Changing a nanobody against an ArsR family regulator

Our target is an ArsR family transcriptional regulator from unclassified Alphaproteobacteria: MEIKSAAASLTALGHEGRLVVYRRLVRAGPAGLAAGVLAREVGLAPNTLSASLKVLVHAGLVTSRRDGRSVVYAAAFDHMATLIAYLVENCCLEAIALPSCIVAEGMS

Our starting nanobody, numbered sequentially rather than by an antibody scheme, is: QVQLQESGGGVVGPGGSLRLACAFSGRTSNVVQDAWFRQTPGEERDFVAAILRKTGLTSYGDFVEGRFTITRDNAKNTVNLQMNFLKPEDTADYYCAAFERTTPYEEELYWGQGTQVTVSS

The predicted pose of the binder on its target:
Amino acid sequence: MEIKSAAASLTALGHEGRLVVYRRLVRAGPAGLAAGVLAREVGLAPNTLSASLKVLVHAGLVTSRRDGRSVVYAAAFDHMATLIAYLVENCCLEAIALPSCIVAEGMS
Amino acid sequence: QVQLQESGGGVVGPGGSLRLACAFSGRTSNVVQDAWFRQTPGEERDFVAAILRKTGLTSYGDFVEGRFTITRDNAKNTVNLQMNFLKPEDTADYYCAAFERTTPYEEELYWGQGTQVTVSS
Repeated sequence: MEIKSAAASLTALGHEGRLVVYRRLVRAGPAGLAAGVLAREVGLAPNTLSASLKVLVHAGLVTSRRDGRSVVYAAAFDHMATLIAYLVENCCLEAIALPSCIVAEGMS
Repeated sequence: QVQLQESGGGVVGPGGSLRLACAFSGRTSNVVQDAWFRQTPGEERDFVAAILRKTGLTSYGDFVEGRFTITRDNAKNTVNLQMNFLKPEDTADYYCAAFERTTPYEEELYWGQGTQVTVSS
């Protein structure tokens, strides 16, 4: 992960309304939620939610998929895992390399 | 495109155990997450368990309560669900799923055909 990508992700999360939206999607798990359900559950107007989702999607924190005629949003757990690994890589940081020292084991 | 095939379903008494397997074939290079879901007739699919391919991190639905374990065998390209202490409420069709990252912003979800688990009293 590059520092610009990490900074963009943190900037997107650094807003109370967007953080509420993001955390509700985390609770939904990989199944995600359709925008209408999400708007009602977090108490946001549709236009406000749409703006928040756009920011979160462009930061790589949320993904979308089609489910029939609906669009479903989910937290990008793979991106979040990578972001956390980047942030805690202090023991092995020599600048530009991604954190192999965290070693998210492919061993299971 | 990725193809998924479940196996290991069956009939078991309450408190019993079953092990489900899901074999992946075809193009899987962009799959980032594997999961199990379950469905009873007339209901939406419920999230059971997931595993991230890169990190091995796992997550579970709240109803699992520590009874199920998802694991992945990278060499065999399979994901397994060990189910212990089964309850009648766990009776459902179980589906494996693959989450493919198609763009930085979008994913595509692929499903297997399902395997039935029946826990009879």

Every structure and binding outcome here is a computed prediction, not a measurement.

We begin with three changes to the binder: A50V and K54R in CDR2, and R101K in CDR3. A50 grazes the target's P30, K54 has no regular partner, and R101 forms a salt bridge with the target's D78, on a helix. In silico, this set should lower affinity sharply. The model cannot place the binder reliably. Lysine keeps the charge but may not reproduce arginine's reach and geometry, though any of the three could be responsible. The starting sequence remains our working design.

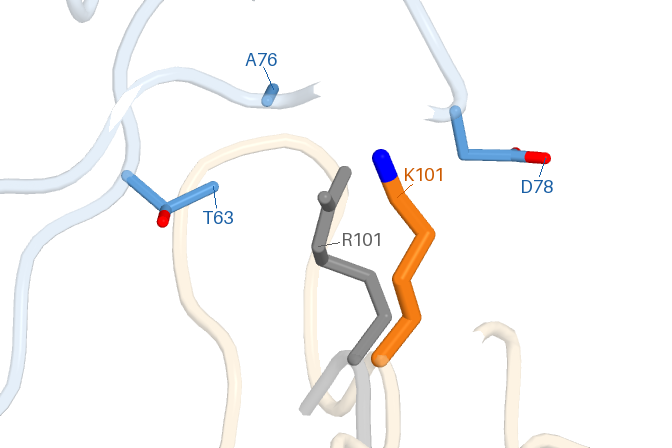
The binder's R101K near target residues T63, A76 and D78, with the old side chain gray, the new one orange and the target's residues blue. Only one of the repeated predictions is pictured each time, with dashes for its possible hydrogen bonds; the text counts only contacts that most of the models share.

Next is L109H in CDR3, where leucine rests against R65 on a target strand. Built from the working design, this variant is predicted to be the weaker binder. Histidine keeps the contact and adds a hydrogen bond to R65, but the binder's E107 loses its packing and salt bridge with that arginine, and its hydrogen bond to the target's T63. The new bond probably costs more than it returns.

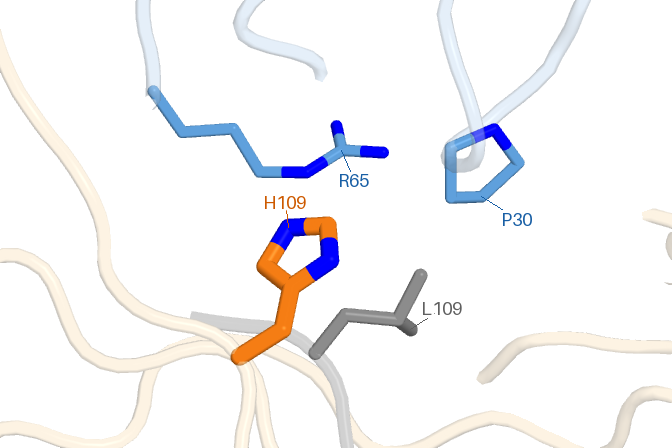
L109H with the target's P30 and R65.

At the same position, L109W puts tryptophan in place of the leucine lying against the target's R65. Compared with the working design, its predicted binding is far worse. No dependable complex emerges, perhaps because there is too little room for so large a ring.

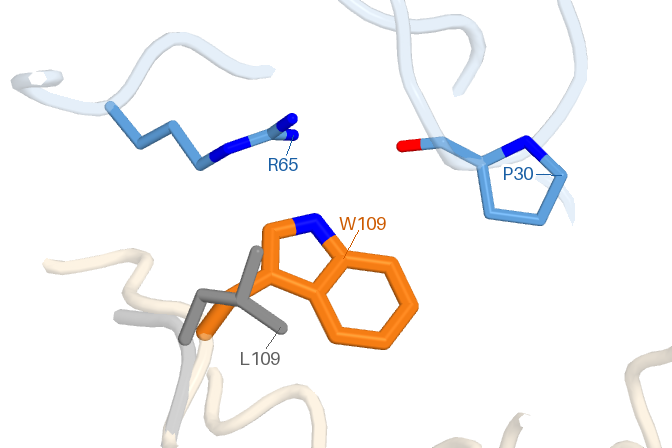
L109W, laid onto the earlier design's pose, with the target's P30 and R65.

Now we combine I51T in CDR2 with F99I and Y105K in CDR3. I51 makes no consistent target contact, and F99 sits on the target's loop residue P30. Y105 lies against the target's helical V57 and H58, with a backbone hydrogen bond to its S64. Following these changes, modelled binding is greatly reduced. The binder has no clear placement, and losing two aromatic contacts is a plausible cause, though we cannot separate the effects.

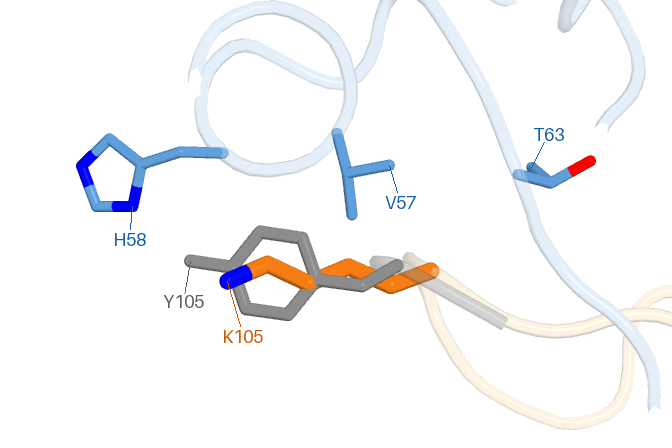
Y105K with the target's V57, H58 and T63.

Consider L52Y in CDR2, where leucine touches the target's F77 and D78. The predicted interaction suffers. Tyrosine keeps both contacts and hydrogen bonds to the F77 backbone, and the binder's L57 now meets F77 too. But the binder's V32 comes off D78, and its E107 loses the salt bridge to the target's R65. Accommodating the ring seems to disturb other parts of the interface.

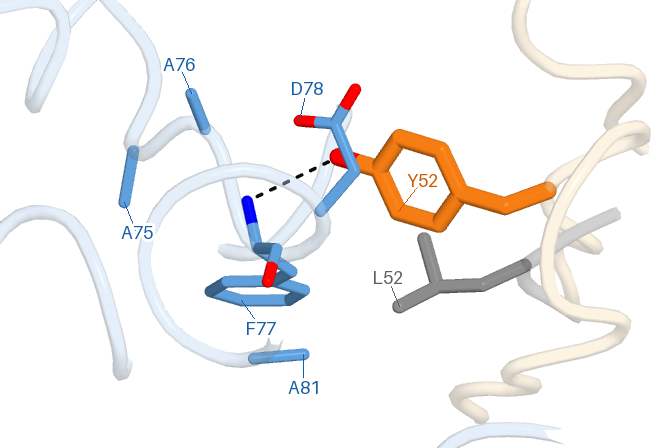
L52Y with the target's F77, D78 and A81.

With R101Y, tyrosine replaces the arginine that pairs with the target's D78. In silico, this should lower affinity a great deal. The model finds no convincing arrangement, probably because a neutral ring cannot replace the charge pair.

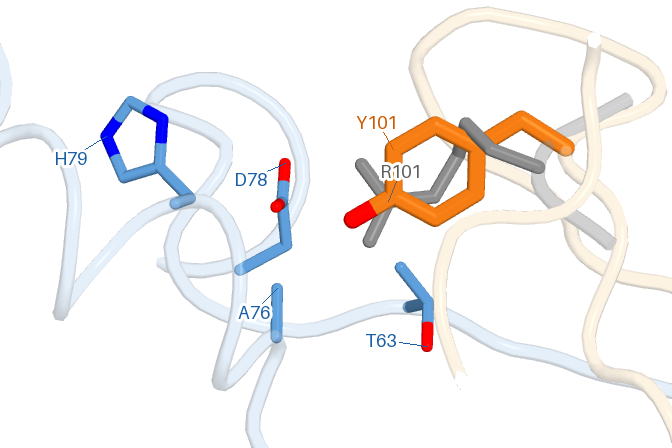
R101Y with the target's T63, A76, D78 and H79.

The next step, L109V, shortens the side chain that leans on the target's R65. Made from the working design, this variant is predicted to be the stronger binder. Valine still touches R65, the binder's E107 keeps its salt bridge, and its framework residue F37 gains contact with the target's P30. A compact nonpolar group may let the surfaces settle together more easily. We carry L109V forward.

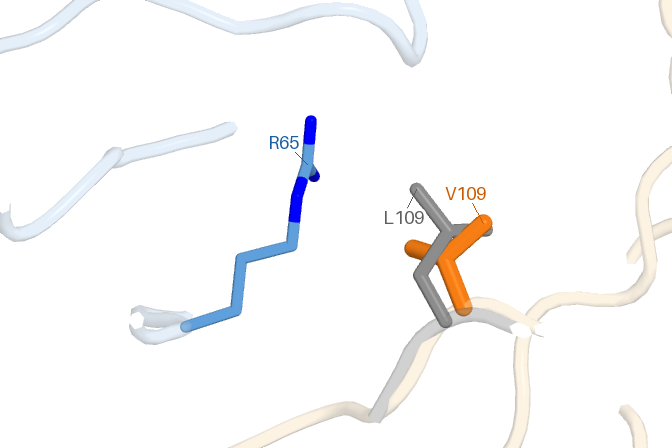
L109V with the target's R65.

E108D shortens a CDR3 residue that has no lasting contact with the target. Against the working design, its computed binding is judged worse. Aspartate finds no partner either, so the contacts do not explain this result. We keep glutamate.

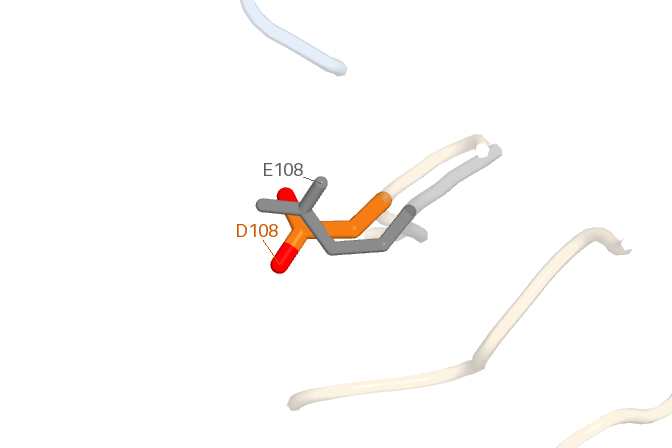
E108D, with no target residue close enough to be drawn.

Now take T55M and S59Y in CDR2, together with F99Y. T55 only brushes the target's A81, S59 has no steady partner, and F99 rests on the target's P30. Following these changes, predicted binding is enhanced. M55 settles against A81, Y59 spans the target's P30 and F77, and Y99 stays on P30 while hydrogen bonding to its backbone. The binder's Y105 also gains a hydrogen bond to the target's H58, while its Q33 leaves P30. Broader packing and the added bonds may all help, but none is isolated. All three changes join the working design.

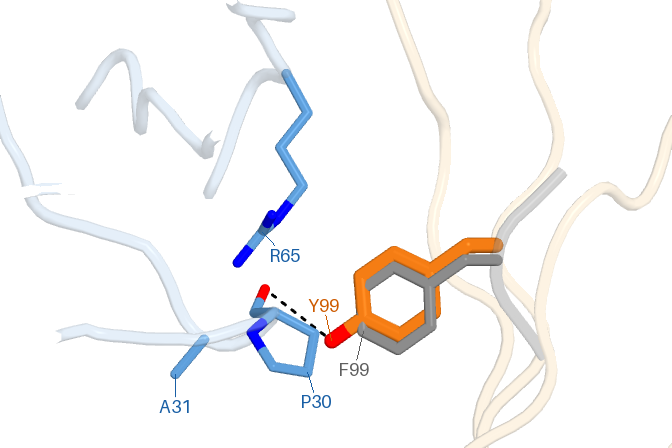
F99Y with the target's P30, A31 and R65.

R101N replaces an arginine that now touches the target's T63 as well as pairing with its D78. The modelled interaction suffers badly. Asparagine hardly reaches D78, which suggests that this position needs length and positive charge.

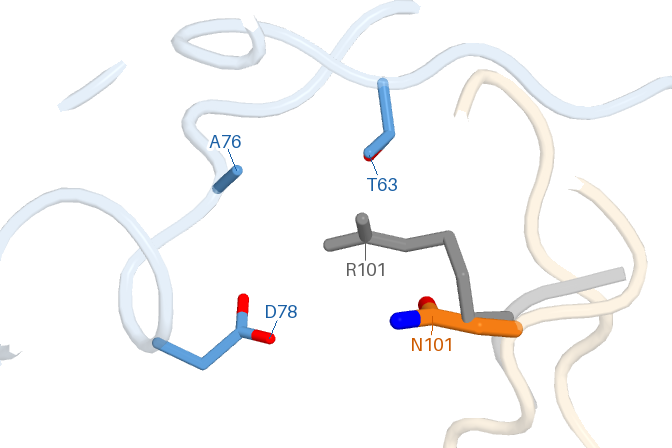
R101N with the target's T63, A76 and D78.

Y99K exchanges the ring that covers the target's P30, and bonds to its backbone, for lysine. In silico, affinity should fall steeply. No trustworthy pose is found. A flexible, charged chain is probably a poor substitute for a flat face against proline.

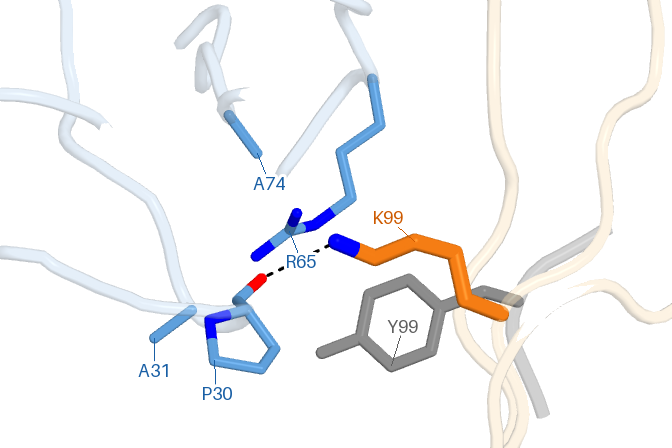
Y99K with the target's P30, A31, R65 and A74.

This step combines V32L in CDR1 with Y99F and E107D. V32 touches the target's D78, and Y99 holds its P30. E107 lies along the target's strand, hydrogen bonding to T63, pairing backbones with S64 and forming a salt bridge with R65. Built from the working design, the variant is expected to be the weaker binder. L32 keeps its contact, but F99 lacks the hydrogen bond, D107 loses R65, and the binder's R101 slips off T63. Either lost polar interaction could contribute.

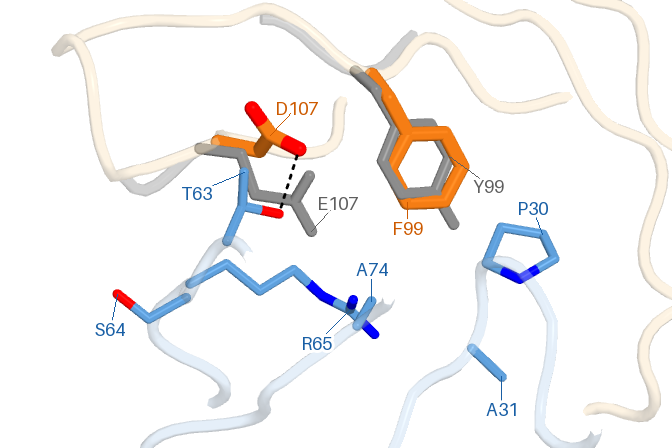
E107D and Y99F with the target's P30, A31, T63, S64 and R65.

What about E107D alone, shortening the glutamate that engages the target's T63, S64 and R65? Compared with the working design, its predicted binding is worse. Aspartate retains T63 and S64 but loses both packing and the salt bridge with R65. The charge is unchanged, so the likely issue is reach, and this change is enough to do harm by itself.

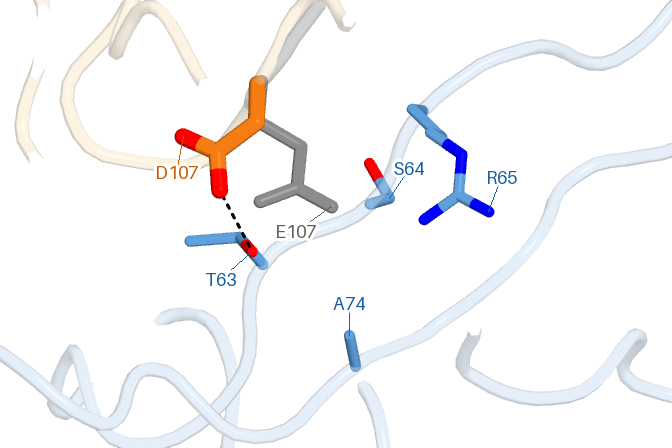
E107D with the target's T63, S64, R65 and A74.

Staying in CDR3, we have R101Q, E106D and V109T. R101 contacts the target's T63 and D78, E106 skims its S64, and V109 rests on its R65. Following these changes, computed binding is greatly reduced. There is no reliable complex to inspect. Losing the salt bridge to D78 would fit the earlier results at position 101, but the other changes may matter too.

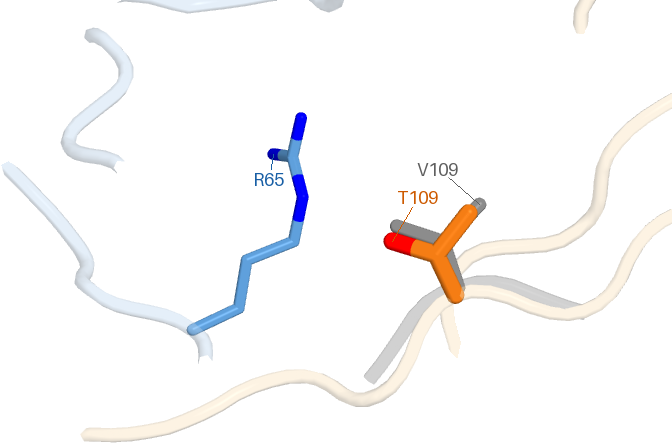
V109T, laid onto the earlier design's pose, with the target's R65.

Back in CDR2, L57W replaces a leucine that only just touches the target's A81. The predicted interaction benefits. Tryptophan lies against both A81 and I84, about a turn apart on the target's helix, so the larger ring probably covers nonpolar surface that leucine left open. L57W enters the working design.

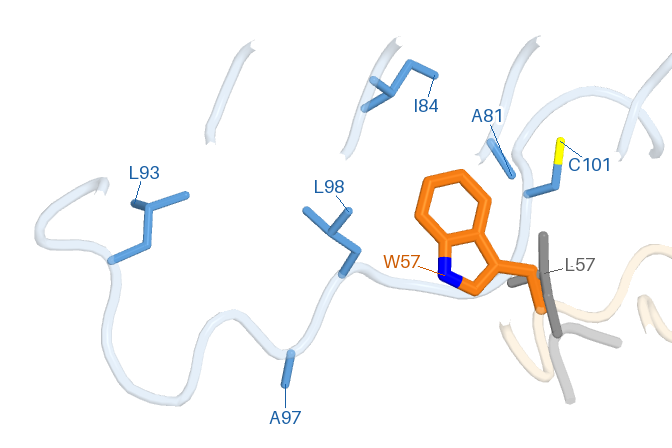
L57W with target residues including A81 and I84.

Y99L puts leucine where tyrosine contacts the target's P30 and hydrogen bonds to its backbone. In silico, this should weaken binding considerably. Leucine still touches P30, but the hydrogen bond is gone. Nonpolar contact alone appears insufficient, and the ring, its hydroxyl or both are likely to matter.

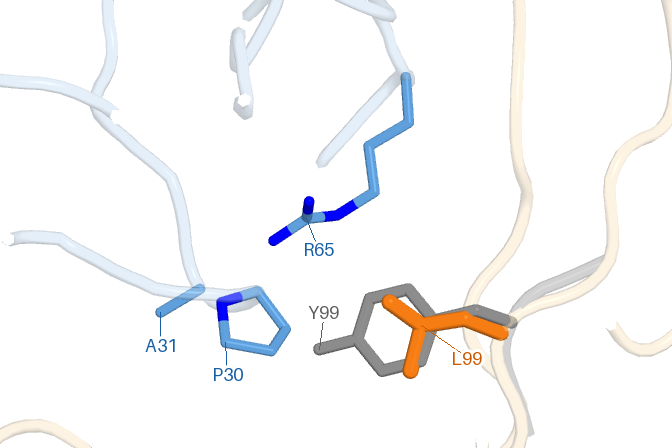
Y99L with the target's P30, A31 and R65.

Next come L52V, E106T and E107Q. L52 sits against the target's F77 and D78, E106 grazes its S64, and E107 engages its strand from T63 to R65. Derived from the working design, this variant is predicted to be much the weaker binder. V52 keeps its partners, T106 remains peripheral, and the binder's W57 gains the target's M80. However, Q107 and the binder's V109 both lose R65, and its R101 leaves T63. A looser hold on the strand is a plausible reason, though no single change can be blamed.

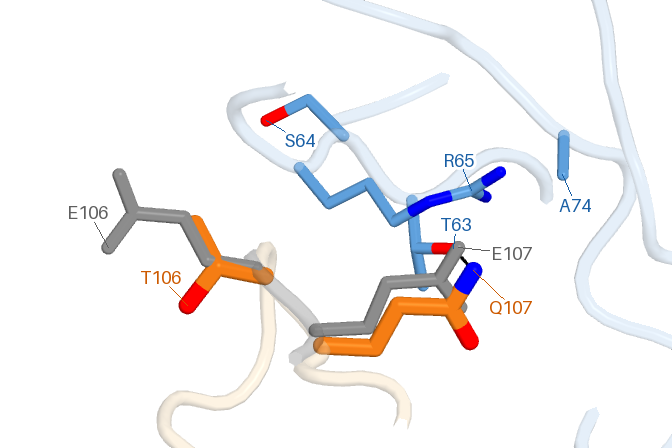
E107Q and E106T with the target's T63, S64, R65 and A74.

Now consider L52H, Y59H and Y105Q. L52 touches the target's F77 and D78, Y59 spans its P30 and F77, and Y105 meets its V57 and H58 while pairing backbones with S64. Against the working design, modelled binding is judged far worse. The binder shifts: H52 scarcely meets D78, H59 trades F77 for the target's G29, and Q105 loses H58. Some contacts form elsewhere, but the binder's V32, M55 and W57 lose the target's D78, A81 and I84, respectively. Together, the more polar side chains seem unable to hold the original packing.

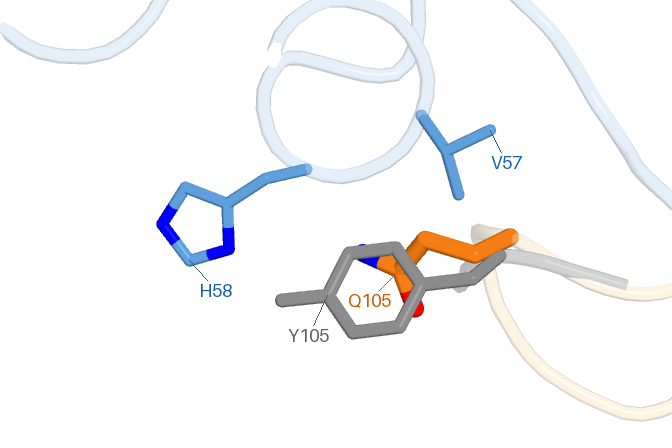
Y105Q with the target's V57 and H58.

The best design overall carries T55M, L57W, S59Y, F99Y and L109V. It is predicted to bind far better than the start, with a confidently modelled interface. Its sequence is: QVQLQESGGGVVGPGGSLRLACAFSGRTSNVVQDAWFRQTPGEERDFVAAILRKMGWTYYGDFVEGRFTITRDNAKNTVNLQMNFLKPEDTADYYCAAYERTTPYEEEVYWGQGTQVTVSS

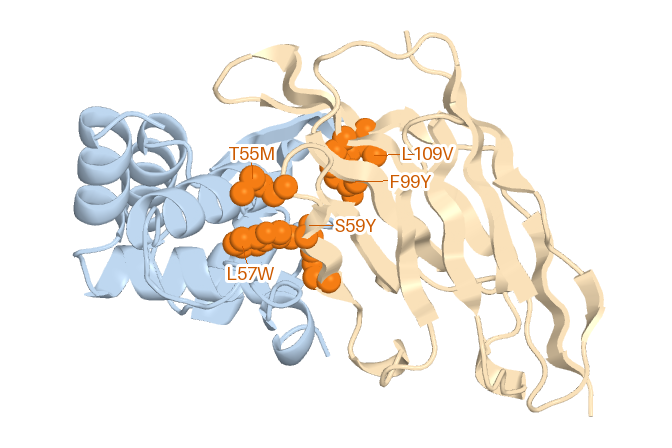
The whole final complex, with the target pale blue, the binder pale orange and the side chains that differ from the start as orange spheres.

So what does this target want? In the binder's CDR3, the predictions favor two long, charged side chains: arginine at 101 for the target's D78, and glutamate at 107 for its R65. They favor an aromatic ring at 99 against the target's P30, with tyrosine adding a hydrogen bond, and compact valine at 109. Tyrosine at 105 covers the target's V57 and H58, although its replacements come only in combination with other changes.

In CDR2, the predictions favor broad nonpolar contact with the target's helix: leucine at 52 against F77, and tryptophan at 57 against A81 and I84. Methionine at 55 and tyrosine at 59 are supported as a group with tyrosine at 99. The predictions argue against shortening or neutralizing the salt bridge partners, removing the ring at 99, putting rings at 52 or 109, and shortening the binder's E108. They also suggest that a new hydrogen bond is a poor trade when an existing salt bridge is lost with it.